Target, a thioredoxin family protein from Ignavibacteriota: MTWINDDYSLALSEAQKSGKPIFVDFTGYTCTNCRWIERNMYSQPEVIELLKKYVTVQLHTDRRDDVNRRNRQMQIDRLNSIDLPTFVLFTPEDSLIAVTVFTRDVEKFTTFLKAGLAD

Starting binder: QNYNYDAYELRNAFAEAAEEYPGYEEVGKMVNGAILKMLKNGYSDEQMDEFAKAMLEVAGDREALRKFFDENFPDIKYSEEGFDAFYDIMKKLQ

Predicted complex (target, then binder):
């Protein structure tokens, strides 16, 4: 499974080409809960199969460079939030579908991922 | 002891503690709300770091910490239980 890193515009372009929705992981370099998700949630077989149906992108937000500042500003503009990790589903047309936050509950997370795949 | 936290590292420490202690959910709202308000008011990263440092310097005195928070964020509401969690975490990070 291939992740786009720090480039939402590229993720949106790929989504428009493929017709797939977008899964965004708003994350951080010093975020312990973000590392837990990467190691323990994204490795679950049922989560992997759902994530393959998305264009997947991670957006880092907790550093002072221009990339992190733009990603953080997107989170503020779209969600009015700086919580980490935060997960968002967008259409290929850049419309927000759903938002969820940190959870260790695989069923809650897979239910969230299914919401972006419903017609 | 950890007065060198930047504002985002401090936020991440609070977010981890809030998950570790289910009764501490309100502390996450206090910290994230404060940072979000500073960002919307145009605070630079350095200004936020100086603010976090100043708050940690008073964190050993519960009522000084409350006064500092209330004076700077009068619109952020919290319960006494939420403030107790905030104080506990601030002391640990001090």

Every structure and binding outcome here is predicted by computation, and none has been measured.

## Candidate 1

Problem: How does the starting binder, our first reference, respond to D6E/Y8W/R11L/L36A?

Solution: The predicted loss is large, and no reliable bound arrangement emerges. In the reference, the binder's loop residue Asp6 pairs with target Arg64. Its first helix hydrogen-bonds to target Arg72 through Tyr8 and to the Ile82 backbone through Arg11, while its second sets Leu36 against target Ile76 and Asn80. The changes alter all of these together, so none can be singled out.

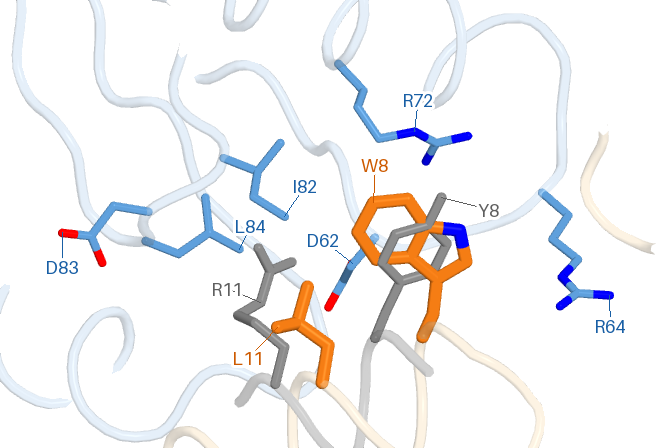
Y8W and R11L near target Asp62, Arg64, Arg72, Ile82 and Leu84, with old side chains gray, new ones orange and target residues blue. Only one of the repeated predictions is pictured each time, with dashes for its possible hydrogen bonds; the text counts only contacts that most of the models share.

## Candidate 2

Problem: What comes of R11M/N12E/P22E/N32Q?

Solution: The modelled interface deteriorates sharply. Binder Met11 cannot donate arginine's hydrogen bond to target Ile82. Next door, Glu12 loses asparagine's bonds to target Thr30 and Asp62, whose negative charge may repel it. In the binder's second helix, Gln32 gives up the bond to target Asp83, while loop position 22 stays clear of the target. The lost hydrogen bonds plausibly share the blame.

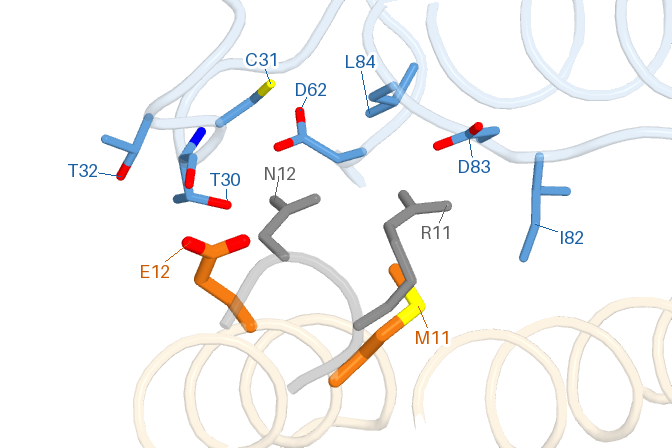
N12E and R11M with target Thr30, Asp62, Ile82 and Leu84.

## Candidate 3

Problem: How does R11K/N32Q/L36N/Y87L compare with the reference?

Solution: It is strongly disfavored by the calculation. Binder Lys11 keeps the backbone bond to target Ile82 but leaves Leu84, and Gln32 touches target Asp83 without hydrogen-bonding. Binder Asn36 trades hydrophobic contact with target Ile76 for a bond to the Asn80 backbone. Position 87, in the binder's fifth helix, makes no lasting contact. The individual costs cannot be separated.

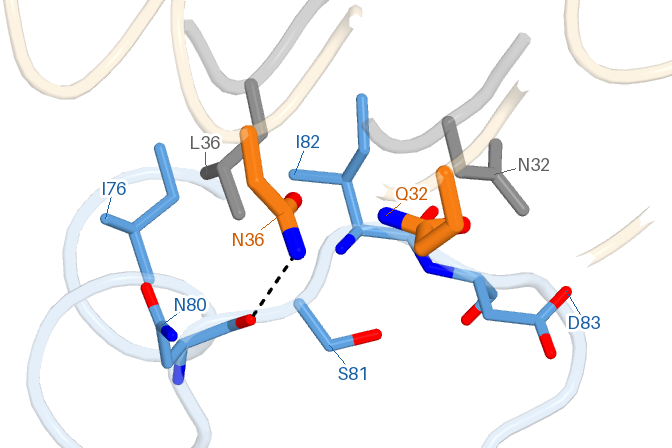
L36N and N32Q with target Ile76, Asn80, Ile82 and Asp83.

## Candidate 4

Problem: What does D45R do in the binder's third helix?

Solution: It brings a large predicted loss, leaving the binder without a dependable placement. Binder Asp45 forms salt bridges with target Arg64 and Arg69. Reversing its charge removes that attraction and probably adds repulsion.

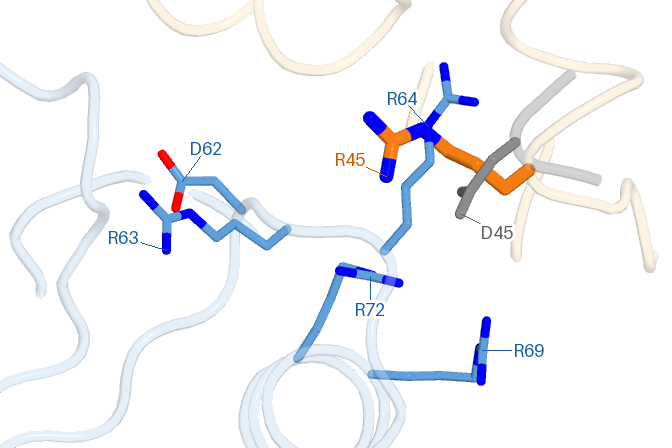
D45R with target Arg64, Arg69 and Arg72.

## Candidate 5

Problem: What about E81K in the binder's fifth helix?

Solution: The prediction is essentially unchanged, and the reference stays. Neither glutamate nor lysine keeps contact with the target here, which likely explains why this charge reversal is tolerated.

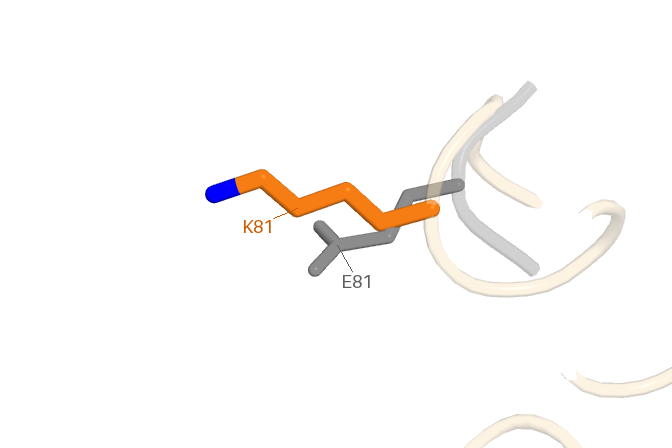
E81K, with no target residue close enough to draw.

## Candidate 6

Problem: How does the binder fare with R11A/L36N/L39Y/D45E?

Solution: A large loss is predicted, with no trustworthy complex to inspect. Binder Ala11 lacks the group that bonds to target Ile82, and Asn36 is polar where leucine meets target Ile76. Binder Tyr39 adds bulk in the second helix, and Glu45 lengthens the acid facing target Arg64 and Arg69. Any of these could contribute.

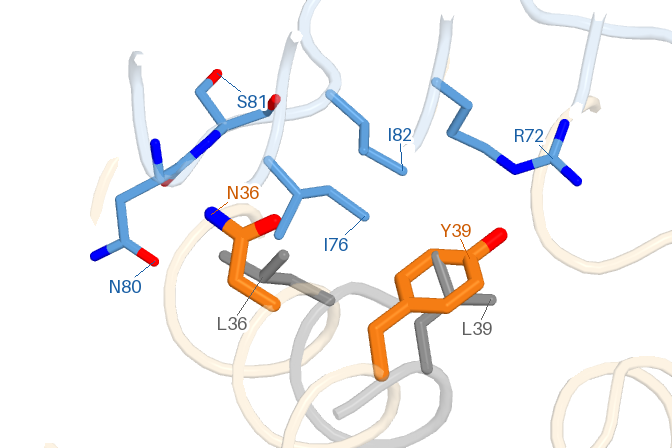
L36N and L39Y with target Arg72, Ile76, Asn80 and Ile82.

## Candidate 7

Problem: What is the effect of A15M in the binder's first helix?

Solution: The modelled interface improves, and this becomes the reference. Binder Ala15 only grazes target Asn33, and methionine holds no lasting target contact, so the contacts do not explain the gain.

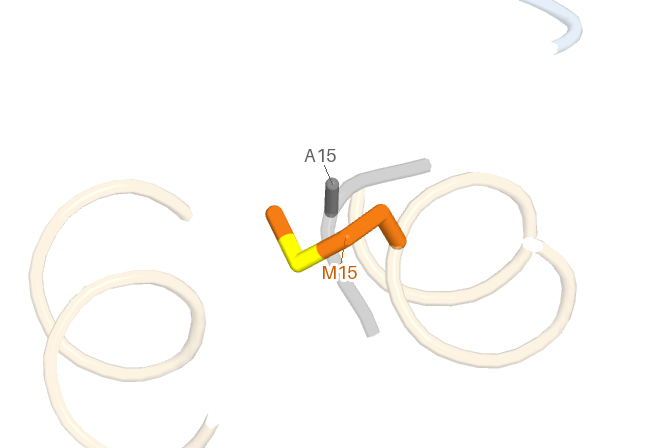
A15M, with no target residue within drawing range.

## Candidate 8

Problem: What follows from A17L in the same helix?

Solution: The calculation favors it, so it joins A15M in the reference. Neither alanine nor leucine steadily touches the target. Leucine might help the binder's own helices fit together, but that is conjecture.

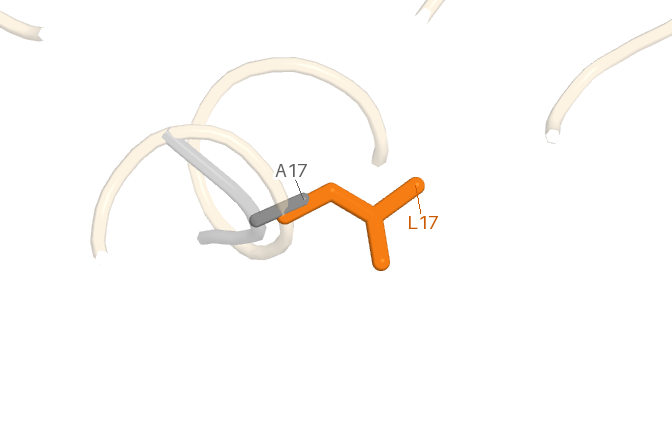
A17L, with no target residue near enough to show.

## Candidate 9

Problem: Where does A7S/E19K/L36A/D49R lead?

Solution: It leads to a large predicted loss and an uncertain binding position. In the reference, binder Glu19 in the first helix pairs with target Arg104 and hydrogen-bonds to Asn33, while binder Asp49 in the third pairs with target Arg64. Both become positive, which may cause repulsion. However, binder Leu36 also shrinks and Ala7, at the fringe, turns polar, so the cause is unresolved.

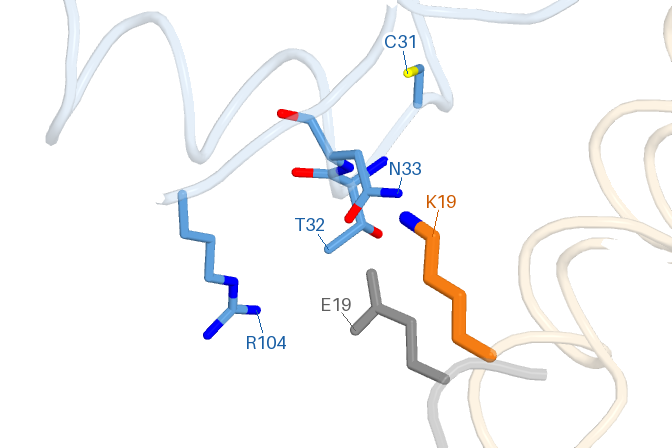
E19K with target Thr32, Asn33 and Arg104.

## Candidate 10

Problem: What does L36A do alone?

Solution: The modelled interface deteriorates. Binder Leu36 rests against target Ile76 and Asn80, which alanine hardly reaches. Binder Leu39 gains contact with target Arg72 and Ile82, and binder Asp45 pairs with Arg72, but these apparently cannot replace leucine's fit.

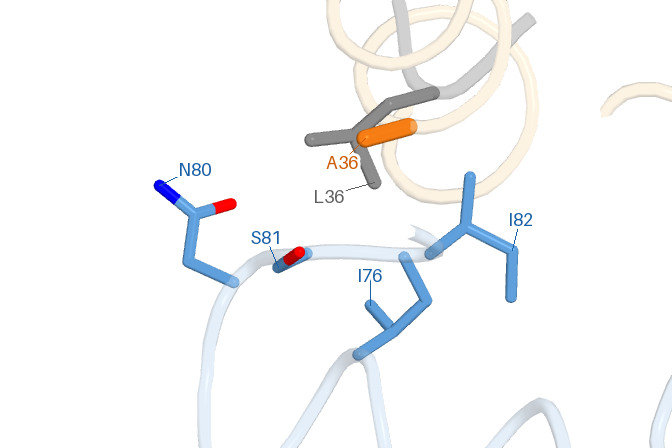
L36A with target Ile76, Asn80, Ser81 and Ile82.

## Candidate 11

Problem: How is A7F/N12E/L36N/D45E judged?

Solution: The calculation heavily disfavors it. Binder Phe7 stays marginal beside target Arg64. Binder Glu12 bonds to target Thr32 instead of Thr30 and Asp62, Asn36 moves from target Ile76 toward Ser81 and Ile82, and Glu45 swaps its salt bridge from target Arg64 to Arg72. Binder Arg11 also loses target Leu84. The new polar contacts seem a poor substitute for the original arrangement.

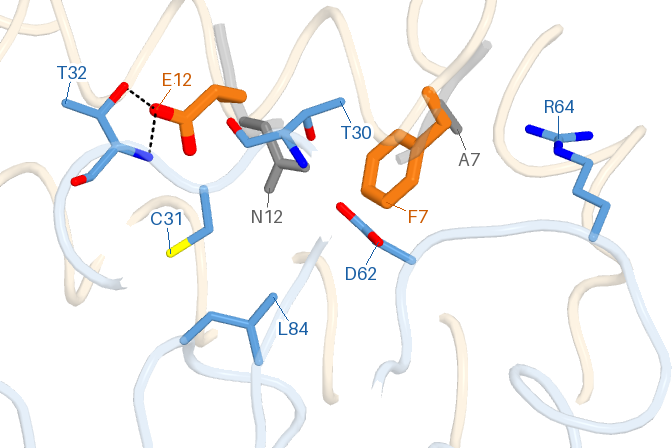
N12E and A7F with target Thr30, Thr32, Asp62 and Arg64.

## Candidate 12

Problem: What happens with N32K/I35H/L39Y/F68L?

Solution: The result is a large predicted loss. Locally, the binder's second helix looks reasonable: Lys32 forms a salt bridge with target Asp83, His35 keeps isoleucine's contact with target Ile82, and Tyr39 leans more fully on target Arg72, Ile76 and Ile82. Binder position 68, in the fourth helix, stays off the interface. But binder Arg11 loses target Leu84 and Asn12 loses its bond to target Asp62, suggesting that the changes disturb the seating of the first helix.

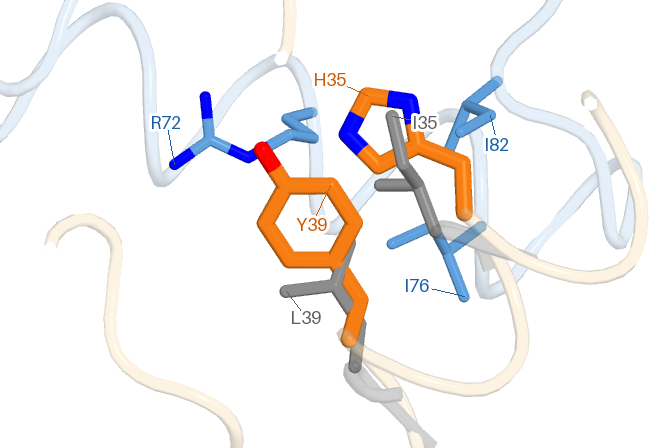
L39Y and I35H with target Arg72, Ile76 and Ile82.

## Candidate 13

Problem: How does L36F perform?

Solution: A loss is predicted. The binder's new ring retains target Ile76 and Asn80 and adds Ser81, but nearby binder Lys40 loses its hydrogen bond to Asn80. The extra bulk may crowd this patch.

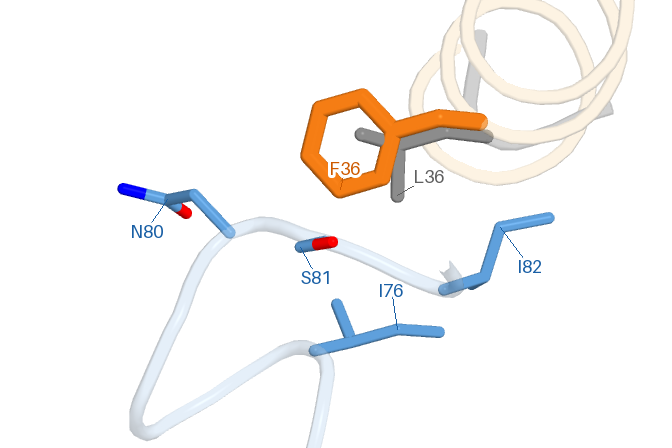
L36F with target Ile76, Asn80 and Ser81.

## Candidate 14

Problem: What does R11K do by itself?

Solution: The modelled interface deteriorates greatly. Binder Lys11 preserves the charge and the bond to the target's Ile82 backbone, but lies against Ile82 instead of Leu84. Arginine's longer reach and flat guanidinium group therefore appear to matter beyond charge alone.

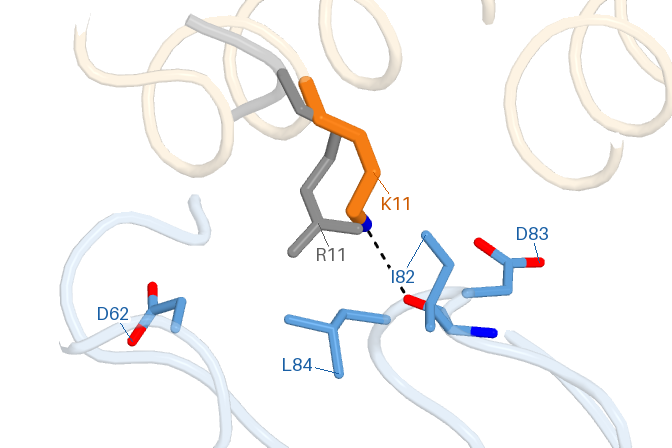
R11K with target Asp62, Ile82, Asp83 and Leu84.

## Candidate 15

Problem: What is the outcome of D6E alone?

Solution: It is disfavored by the calculation. Binder Asp6 makes a salt bridge from its loop to target Arg64, whereas glutamate only brushes that residue. The added methylene probably misplaces the carboxylate.

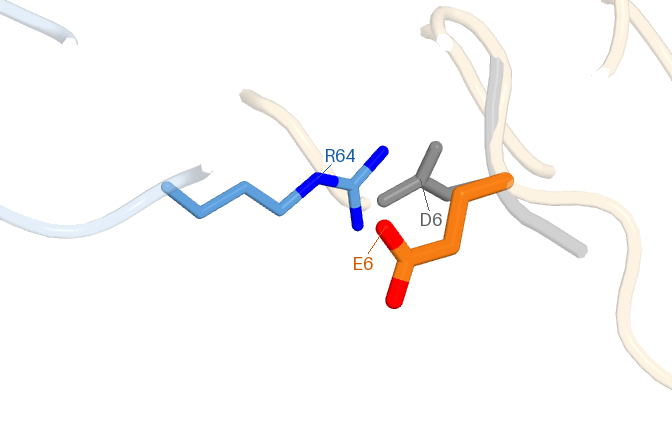
D6E with target Arg64.

## Candidate 16

Problem: What does G23N/I35M/Q47R/E71K produce?

Solution: It gives a predicted gain, and all four changes enter the reference. Only binder Met35 touches the target, meeting Ile82 as isoleucine did; the others lie in a loop and the third and fourth helices. Binder Leu36, Leu39 and Lys40 gain contact with target Ser81, Ile82 and Ile76, respectively, although binder Asn32 leaves Ile82 and Asp45 loses its salt bridge to target Arg64. A snugger second helix may explain the gain, but no single change can be credited.

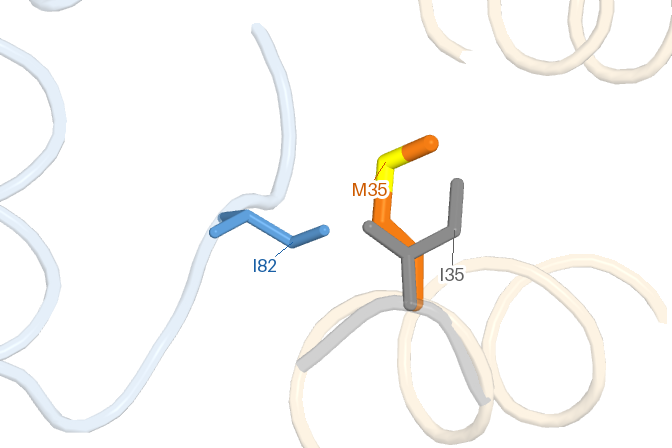
I35M with target Ile82.

## Candidate 17

Problem: How does the binder respond to D49W?

Solution: The calculation sees little difference, so the reference keeps aspartate. Binder Trp49 gives up the salt bridge to target Arg64 and finds no lasting contact. That bridge seems dispensable, perhaps because binder Asp6 also pairs with Arg64.

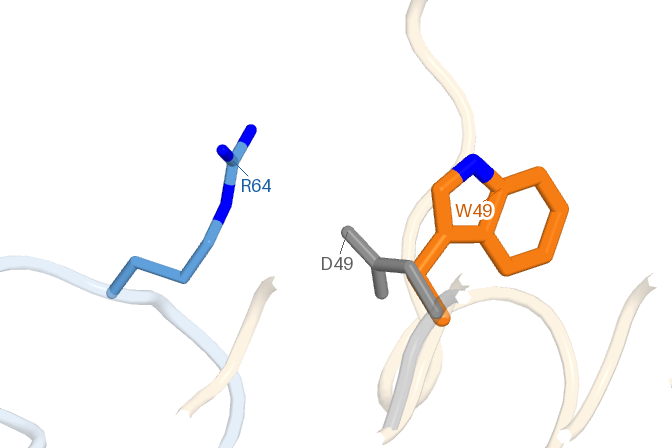
D49W with target Arg64.

## Candidate 18

Problem: What results from L36R?

Solution: The change carries a predicted loss. Binder Arg36 hydrogen-bonds to target Asn80 and still touches Ile82, but abandons Ile76 and Ser81. Although binder Asp45 regains its salt bridge to target Arg64, the polar gains apparently fall short of leucine's compact hydrophobic fit.

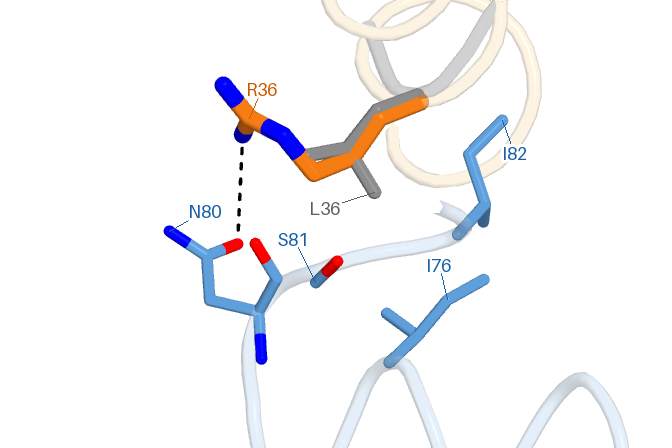
L36R with target Ile76, Asn80, Ser81 and Ile82.

## What the predictions favor

The best design is candidate 16, which carries A15M/A17L/G23N/I35M/Q47R/E71K and shows a large predicted gain over the start, with a confidently modelled interface.

Final binder: QNYNYDAYELRNAFMELAEEYPNYEEVGKMVNGAMLKMLKNGYSDERMDEFAKAMLEVAGDREALRKFFDKNFPDIKYSEEGFDAFYDIMKKLQ

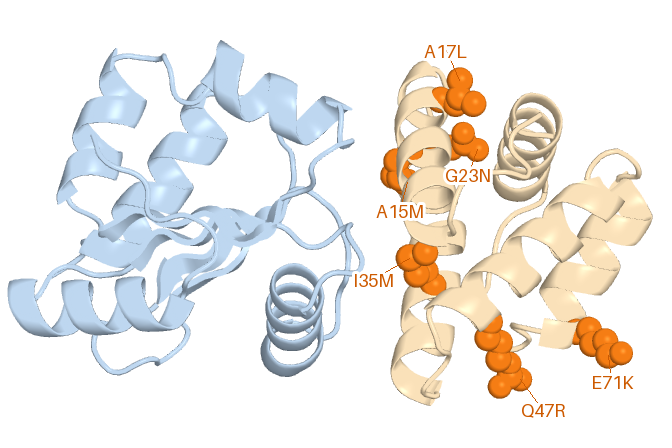
The whole final complex, with the target pale blue, the binder pale orange and side chains that differ from the start as orange spheres.

The predictions favor a binder that answers the target's arginines with acids and covers Ile76 and Ile82 with well-fitted hydrophobic side chains. Single changes support Arg11 against the target's Ile82 backbone and Leu84, the short Asp6 at target Arg64, Asp45 near target Arg64 and Arg69, and the medium-sized Leu36 over target Ile76 and Asn80. They argue against lysine at 11, glutamate at 6, arginine at 45, and alanine, phenylalanine or arginine at 36.

Other modelled contacts look worth keeping, though none is tested alone. The binder's first helix sets aromatic Tyr8 against target Asp62, Arg64 and Arg72, hydrogen-bonds Asn12 to target Thr30 and Asp62, and pairs Glu9 and Glu19 with target Arg63 and Arg104. Its second helix bonds Asn32 and Lys40 to target Asp83 and Asn80, while hydrophobic Met35 and Leu39 cover Ile82. Binder positions 49 and 81 tolerate the changes tried, and Met15 and Leu17 are favored for reasons the target contacts do not reveal.